# A nanobody against a DUF1311 domain-containing protein

The target is a DUF1311 domain-containing protein from Enterobacterales.

Target sequence: MGVWLTLLLCAPAHAASFNCGLAEQADERAICADPYLSEQDVRLATTYHRLREHLLMGGRAALQDEQEAWLRQRRQCGADRACLQQQYTVRQQALDALYRQHRQPE

Starting nanobody, numbered sequentially along the chain: QVQLVESGGGLVQPRGSLRLSCAASGFTIDINIMSWYRQAPGKEREMVSTIYGLSGITNYSDSVKGRFTISRDNAKNTVYLHMNSLKPEDTAVYYCNAATGSDTPWGQGTQVTVSS

All structures and outcomes here come from computational prediction, and no binding has been measured experimentally.

## The CDR2 and CDR3 loops

The first trial makes the substitution Leu54Tyr in the binder's CDR2, where leucine rests against target Ala62, Leu63, Glu66 and Leu98. The variant ranks better and becomes the parent sequence, the design on which further trials build. Tyrosine loses target Leu98 but keeps the other contacts, including a backbone hydrogen bond to Glu66. Binder framework residues Tyr37 and Met47 gain hydrogen bonds to target Gln87 and Gln86, so the ring may help by reseating the whole nanobody.

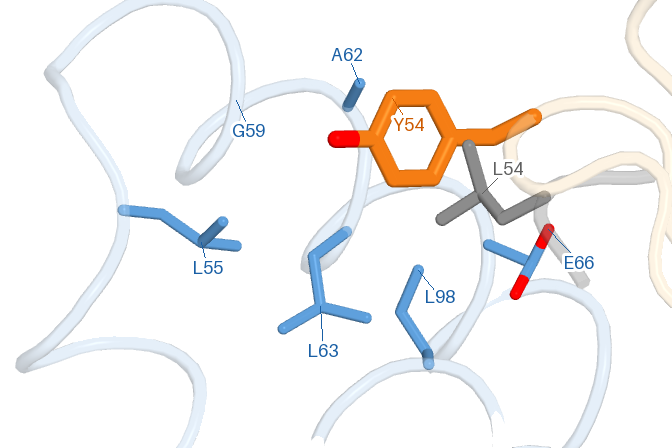
Leu54Tyr near target Ala62, Leu63, Glu66 and Leu98, with the old side chain gray, the new one orange and target residues blue. The close-ups each come from a single predicted structure, whose polar contacts are dashed; the text goes by what most predictions agree on, which may be fewer bonds.

Thr100Ser removes a methyl group from a CDR3 residue whose backbone hydrogen-bonds to target Arg72. The design ranks far worse, and its position on the target becomes uncertain. Serine has the same backbone, so the methyl may matter for the loop's shape.

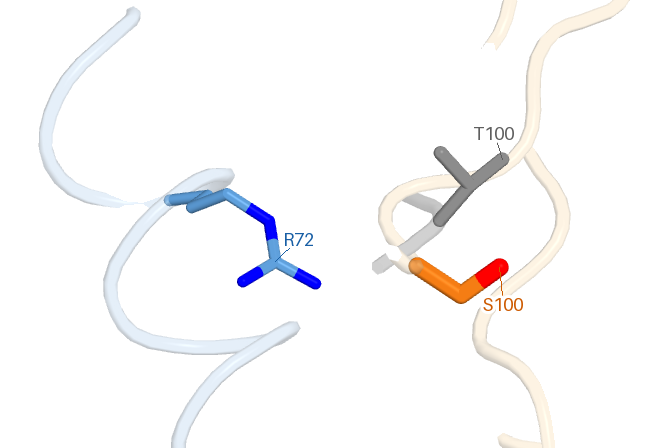
Thr100Ser beside target Arg72.

Tyr54Leu is next paired with Ile57Ser. In CDR2, the tyrosine lies against target Ala62, Leu63 and Glu66, and the isoleucine against Ala94, Ala97 and Leu98. This pair ranks worse. Leucine recovers target Leu98, but serine only grazes the two alanines. Losing the ring and uncovering a nonpolar patch could both contribute.

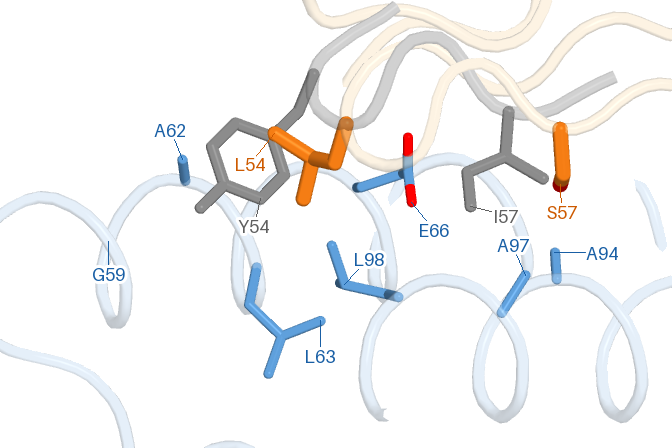
Tyr54Leu and Ile57Ser with target Ala62, Glu66, Ala94, Ala97 and Leu98.

## Around target Glu66, Arg72 and Gln73

Ser35His replaces a CDR1 serine that hydrogen-bonds to target Gln73, while Gly53Glu alters a CDR2 glycine at the edge of target Glu66. The result ranks far worse, with no reliable binding geometry. Histidine may crowd the serine's site, or the new glutamate may repel its counterpart on the target.

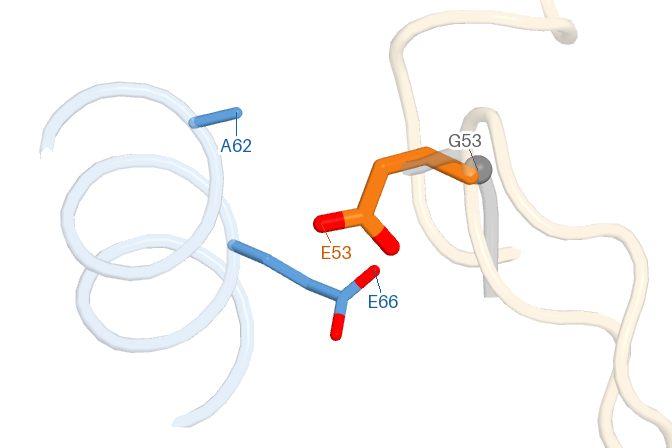
Gly53Glu, overlaid on the earlier design's pose, near target Ala62 and Glu66.

Ser35Arg and Ser55Arg exchange the same CDR1 serine and a CDR2 serine that touches target Leu98 and bonds through its backbone to Glu66. Together they rank far worse, and no dependable complex emerges. Either site may lack room for a long, charged side chain.

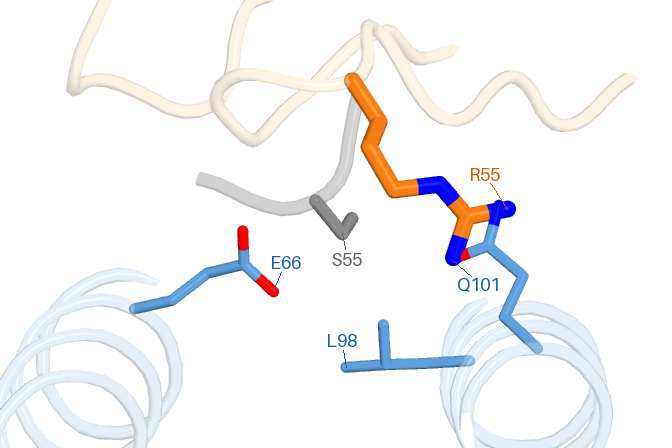
Ser55Arg, superposed on the earlier design's pose, with target Glu66, Leu98 and Gln101.

Tyr52Leu changes a CDR2 ring that spans target Glu66, Arg91 and Ala94, and Asp103Gln changes a CDR3 residue that only brushes target Arg72. The variant ranks far worse and cannot be placed with confidence. The tyrosine's broad contact is the more obvious loss, though removing a negative charge near arginine could also count.

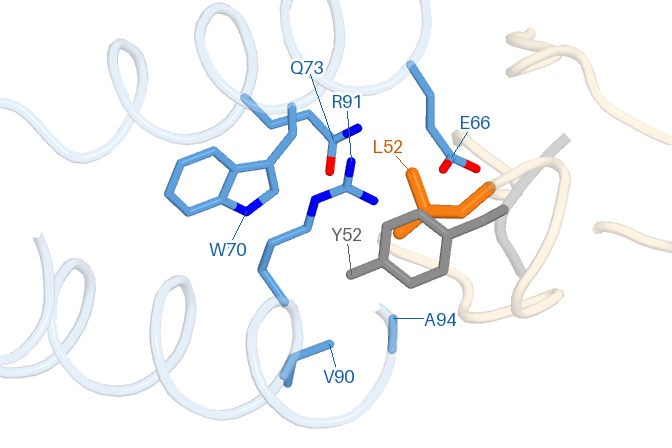
Tyr52Leu among target Glu66, Trp70, Arg91 and Ala94.

Ser55Ile and Ile57Tyr enlarge neighboring CDR2 residues that both touch target Leu98, with the isoleucine also covering Ala94 and Ala97. Here the design ranks far worse, its placement unresolved. The added bulk may hold the loop away from the target helix.

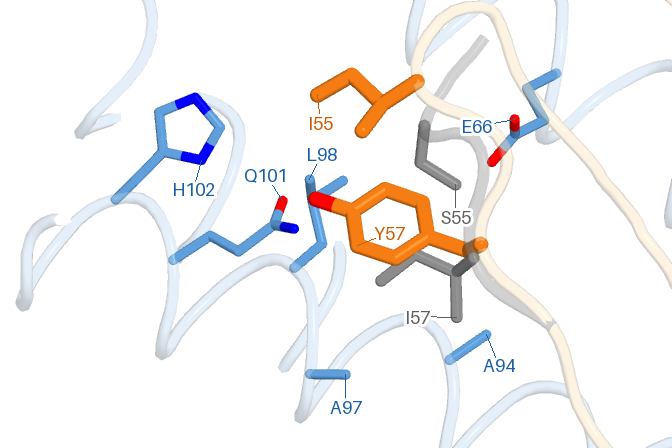
Ser55Ile and Ile57Tyr, laid onto the earlier design's pose, by target Ala94, Ala97 and Leu98.

Thr100Lys returns to the CDR3 threonine whose backbone bonds to target Arg72. It ranks far worse, without a trustworthy docking arrangement. Like serine, lysine lacks threonine's branch next to the backbone, and it also brings positive charge toward the arginine.

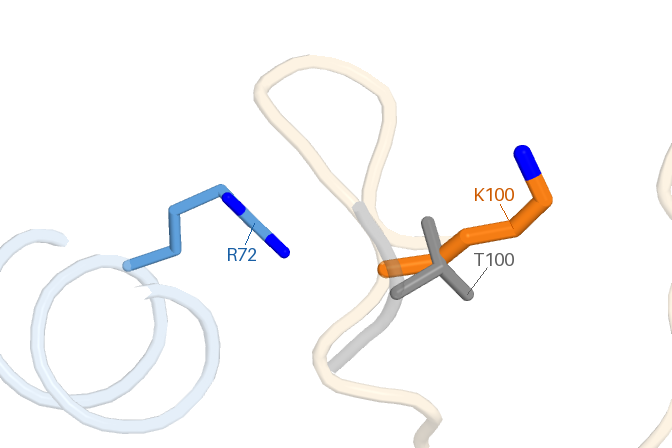
Thr100Lys next to target Arg72.

Tyr54Thr shortens the CDR2 residue lying over target Ala62, Leu63 and Glu66, and Ser102Gly trims a CDR3 residue with a backbone bond to target Arg72. The combination ranks far worse and leaves the binding mode unclear. Threonine offers less surface than a ring, and glycine may loosen CDR3, but the effects cannot be separated.

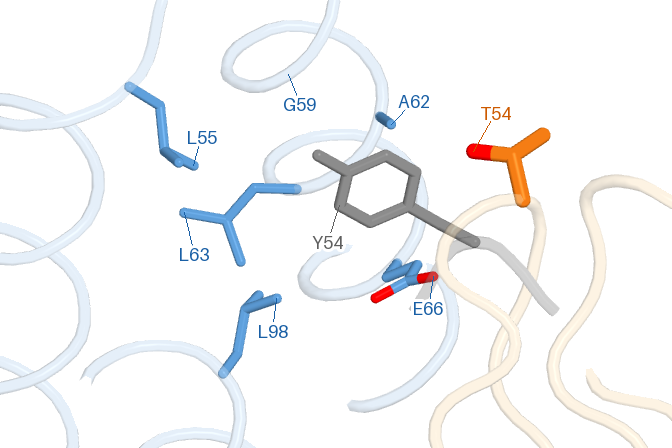
Tyr54Thr facing target Ala62, Leu63 and Glu66.

Tyr52Asn and Ser55Gly both fall in CDR2, where the tyrosine meets target Glu66, Arg91 and Ala94 and the serine meets Glu66 and Leu98. With both, the design ranks far worse and finds no convincing fit. This again suggests that binder position 52 needs its ring, although glycine's flexibility could be responsible.

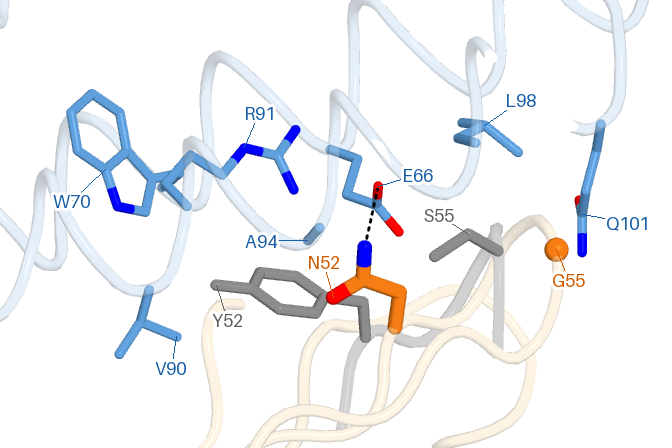
Tyr52Asn and Ser55Gly with target Glu66, Arg91, Ala94 and Leu98.

## Along the target helix from Asp65 to Gln76

Ile33Val shortens a CDR1 side chain nestled against target Glu66, Ala69 and Trp70. It comes with Thr104Val in CDR3, where threonine touches target Arg72 and hydrogen-bonds to Gln76. The outcome is a worse rank. Binder Val33 reaches only target Ala69, and binder Val104, lacking a hydroxyl, makes no lasting contact. Either loss could explain the decline.

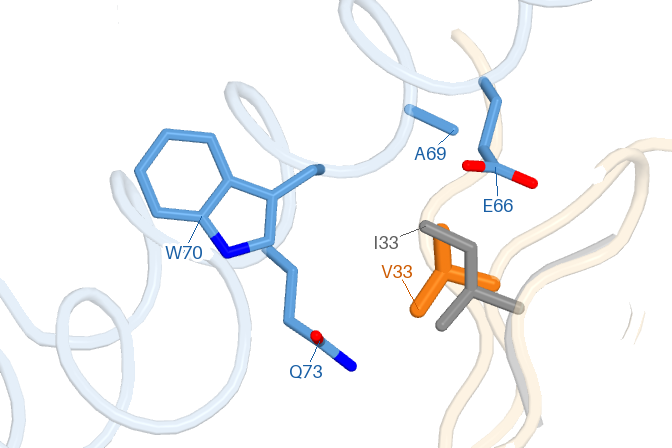
Ile33Val near target Glu66, Ala69 and Trp70.

Gly101Val adds a side chain to a CDR3 glycine whose backbone hydrogen-bonds to target Arg72. This design ranks better and takes over as the parent sequence. Valine preserves the bond and now leans on target Asp65. The gain probably reflects added contact surface, and perhaps a stiffer loop.

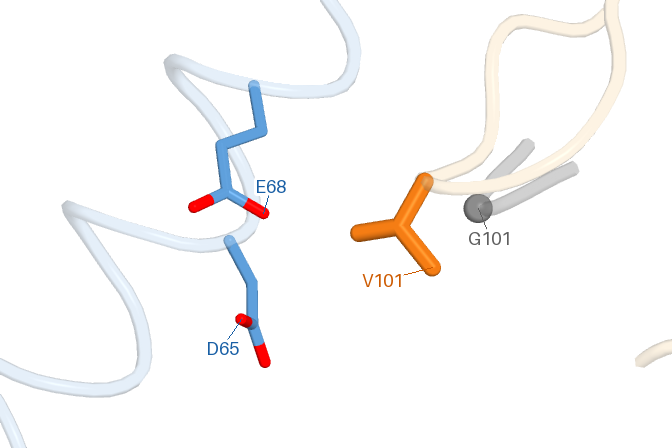
Gly101Val beside target Asp65 and Glu68.

Thr100Ser is tried in this new background, where the threonine has only slight contact with target Ala69 and Arg72. Again it ranks far worse, with the complex poorly defined. Such light contacts do not explain the drop, which points toward a role within the loop.

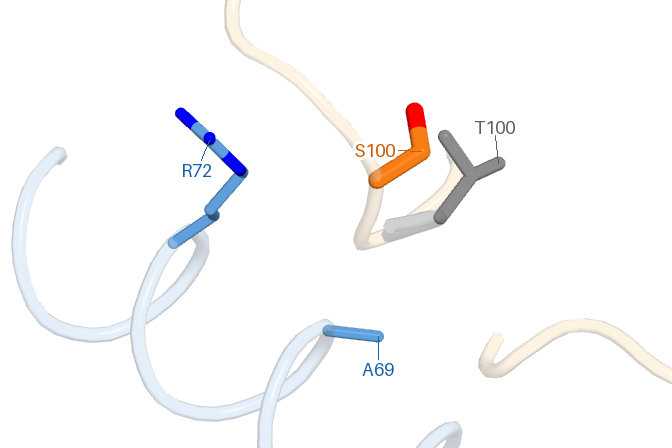
Thr100Ser with target Ala69 and Arg72.

## CDR2 near target Ala62 and CDR3 near target Ala69

Tyr54Leu is now made alone. In the parent sequence, the tyrosine covers target Gly59 and Ala62 and keeps its backbone bond to Glu66. Leucine ranks worse, even though it reaches target Leu63 and Leu98. Binder Met47 loses its bond to target Gln86 and its contact with Val90, supporting the idea that the ring influences how the framework sits.

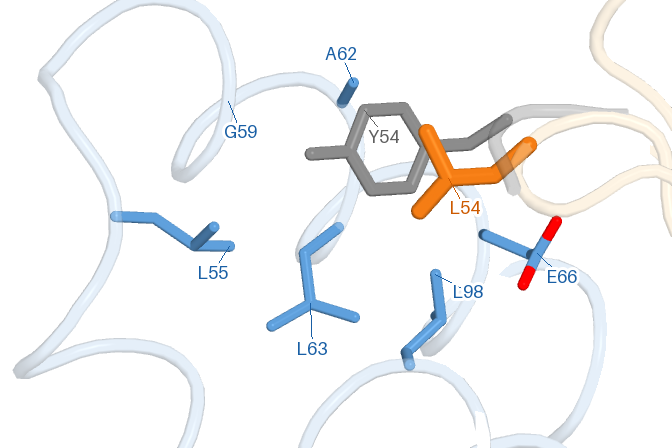
Tyr54Leu near target Gly59, Ala62, Leu63 and Leu98.

Tyr54Ile offers a differently branched side chain at the same site over target Gly59 and Ala62. It too ranks worse. Isoleucine touches target Ala62 and Glu66 and retains the backbone bond, but misses Gly59. A flat ring seems to suit this surface better than an aliphatic group.

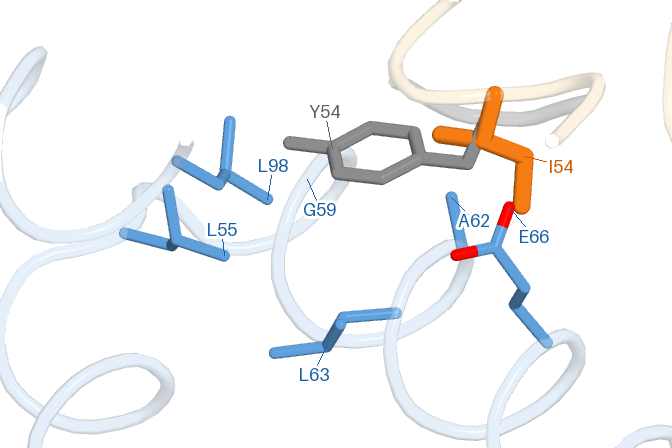
Tyr54Ile against target Gly59, Ala62 and Glu66.

Tyr54Leu is then combined with Thr100Asn, changing both the ring over target Gly59 and Ala62 and the threonine skimming Ala69 and Arg72. The double variant ranks far worse, with no credible placement. Since leucine alone leaves the complex defined, asparagine probably accounts for the further decline.

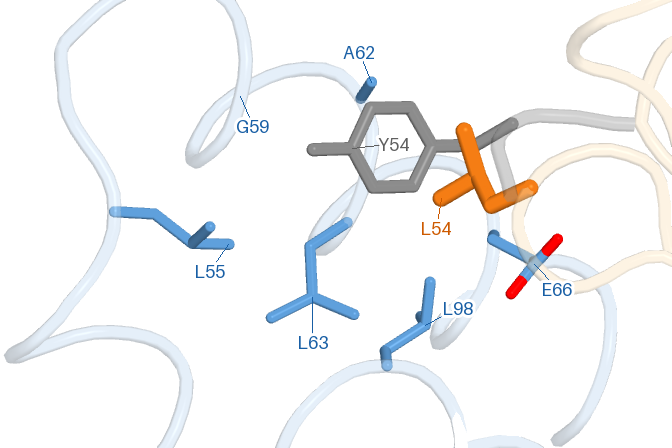
Tyr54Leu with target Gly59, Ala62, Leu63 and Glu66.

Ser55Asn and Thr100Pro replace the binder serine against target Leu98 and the threonine bordering target Ala69 and Arg72. They rank far worse, and the predicted arrangement is unreliable. Proline could distort CDR3 by constraining its backbone, while asparagine may fit poorly beside the target leucine.

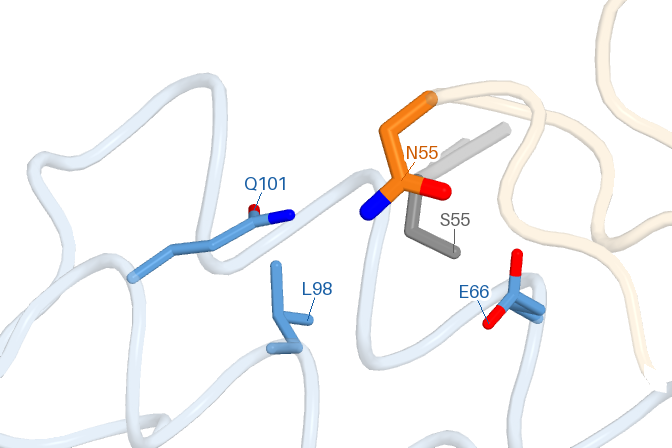
Ser55Asn, overlaid on the earlier design's pose, near target Glu66, Leu98 and Gln101.

Gly53Phe and Tyr54Phe alter adjacent CDR2 residues: the glycine hardly meets target Glu66, and the tyrosine covers Gly59 and Ala62. The pair ranks better and forms the new parent sequence. Binder Phe54 keeps those contacts and the backbone bond to target Glu66, and extends to target Leu55, Leu63 and Leu98. Without a hydroxyl, the ring may settle more easily among these leucines. Binder Phe53 remains peripheral, though neither substitution is tested alone.

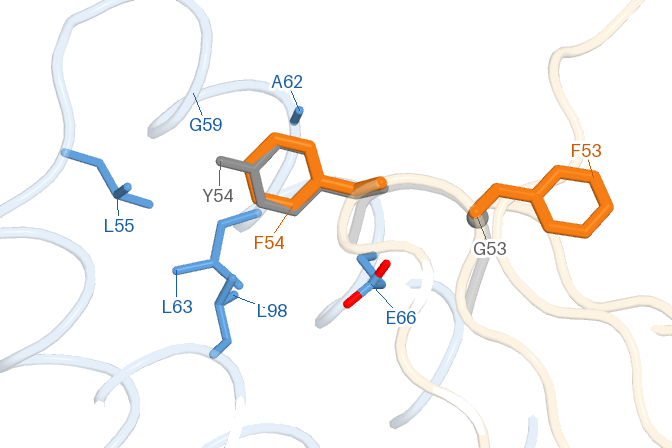
Gly53Phe and Tyr54Phe with target Leu55, Gly59, Ala62, Leu63, Glu66 and Leu98.

Thr100Ser is applied to this parent sequence, whose threonine still lies lightly against target Ala69 and Arg72. The variant ranks worse, though this time the complex stays defined. Serine touches target Ala69 and makes a backbone bond to Arg72, but binder Asn97 loses its bond to target Gln73, and binder Val101 leaves target Asp65. These shifts fit a role for threonine in organizing CDR3.

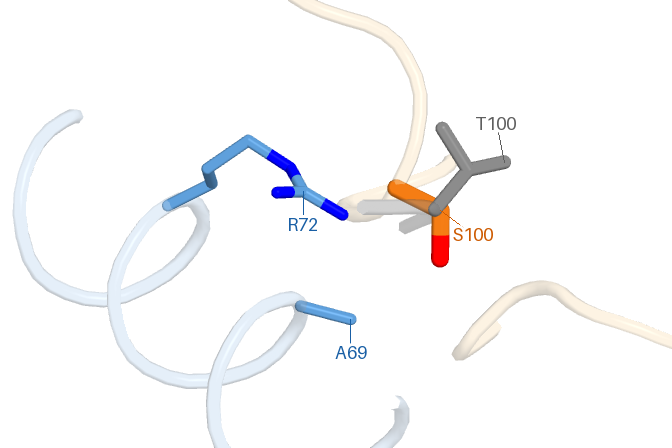
Thr100Ser alongside target Ala69 and Arg72.

## The whole interface

The best design carries Gly53Phe, Leu54Phe and Gly101Val. It ranks far better than the starting nanobody, and its interface is predicted with confidence.

Final sequence: QVQLVESGGGLVQPRGSLRLSCAASGFTIDINIMSWYRQAPGKEREMVSTIYFFSGITNYSDSVKGRFTISRDNAKNTVYLHMNSLKPEDTAVYYCNAATVSDTPWGQGTQVTVSS

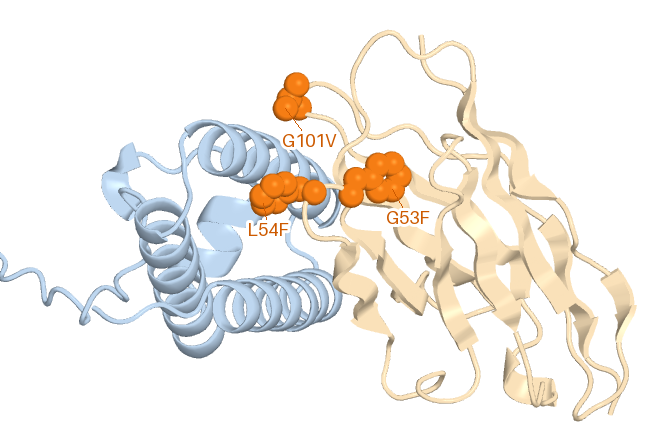
The final complex, with the target pale blue, the binder pale orange and side chains that differ from the start as orange spheres.

In CDR2, the predictions favor an aromatic residue at binder position 54, in the largely nonpolar patch formed by target Leu55, Gly59, Ala62, Leu63 and Leu98, with a backbone bond to Glu66. Position 53 accepts phenylalanine alongside it. In CDR3, they favor valine at 101 against target Asp65 and threonine at 100, despite its sparse contacts.

Evidence from paired substitutions is less direct, but favors keeping the binder's Tyr52 across target Glu66, Arg91 and Ala94, Ile33 against Trp70, and Ile57 over Ala94 and Ala97. It also favors small serines at binder positions 35 and 55, and the Thr104 hydroxyl for target Gln76. The binder's framework adds modelled hydrogen bonds to target Gln76, Gln86 and Gln87.

The predictions most clearly discourage replacing binder Thr100 or putting leucine or isoleucine at 54. More tentatively, they warn against removing the ring at 52, adding bulk at 35, 55 or 57, and placing a negative charge beside target Glu66.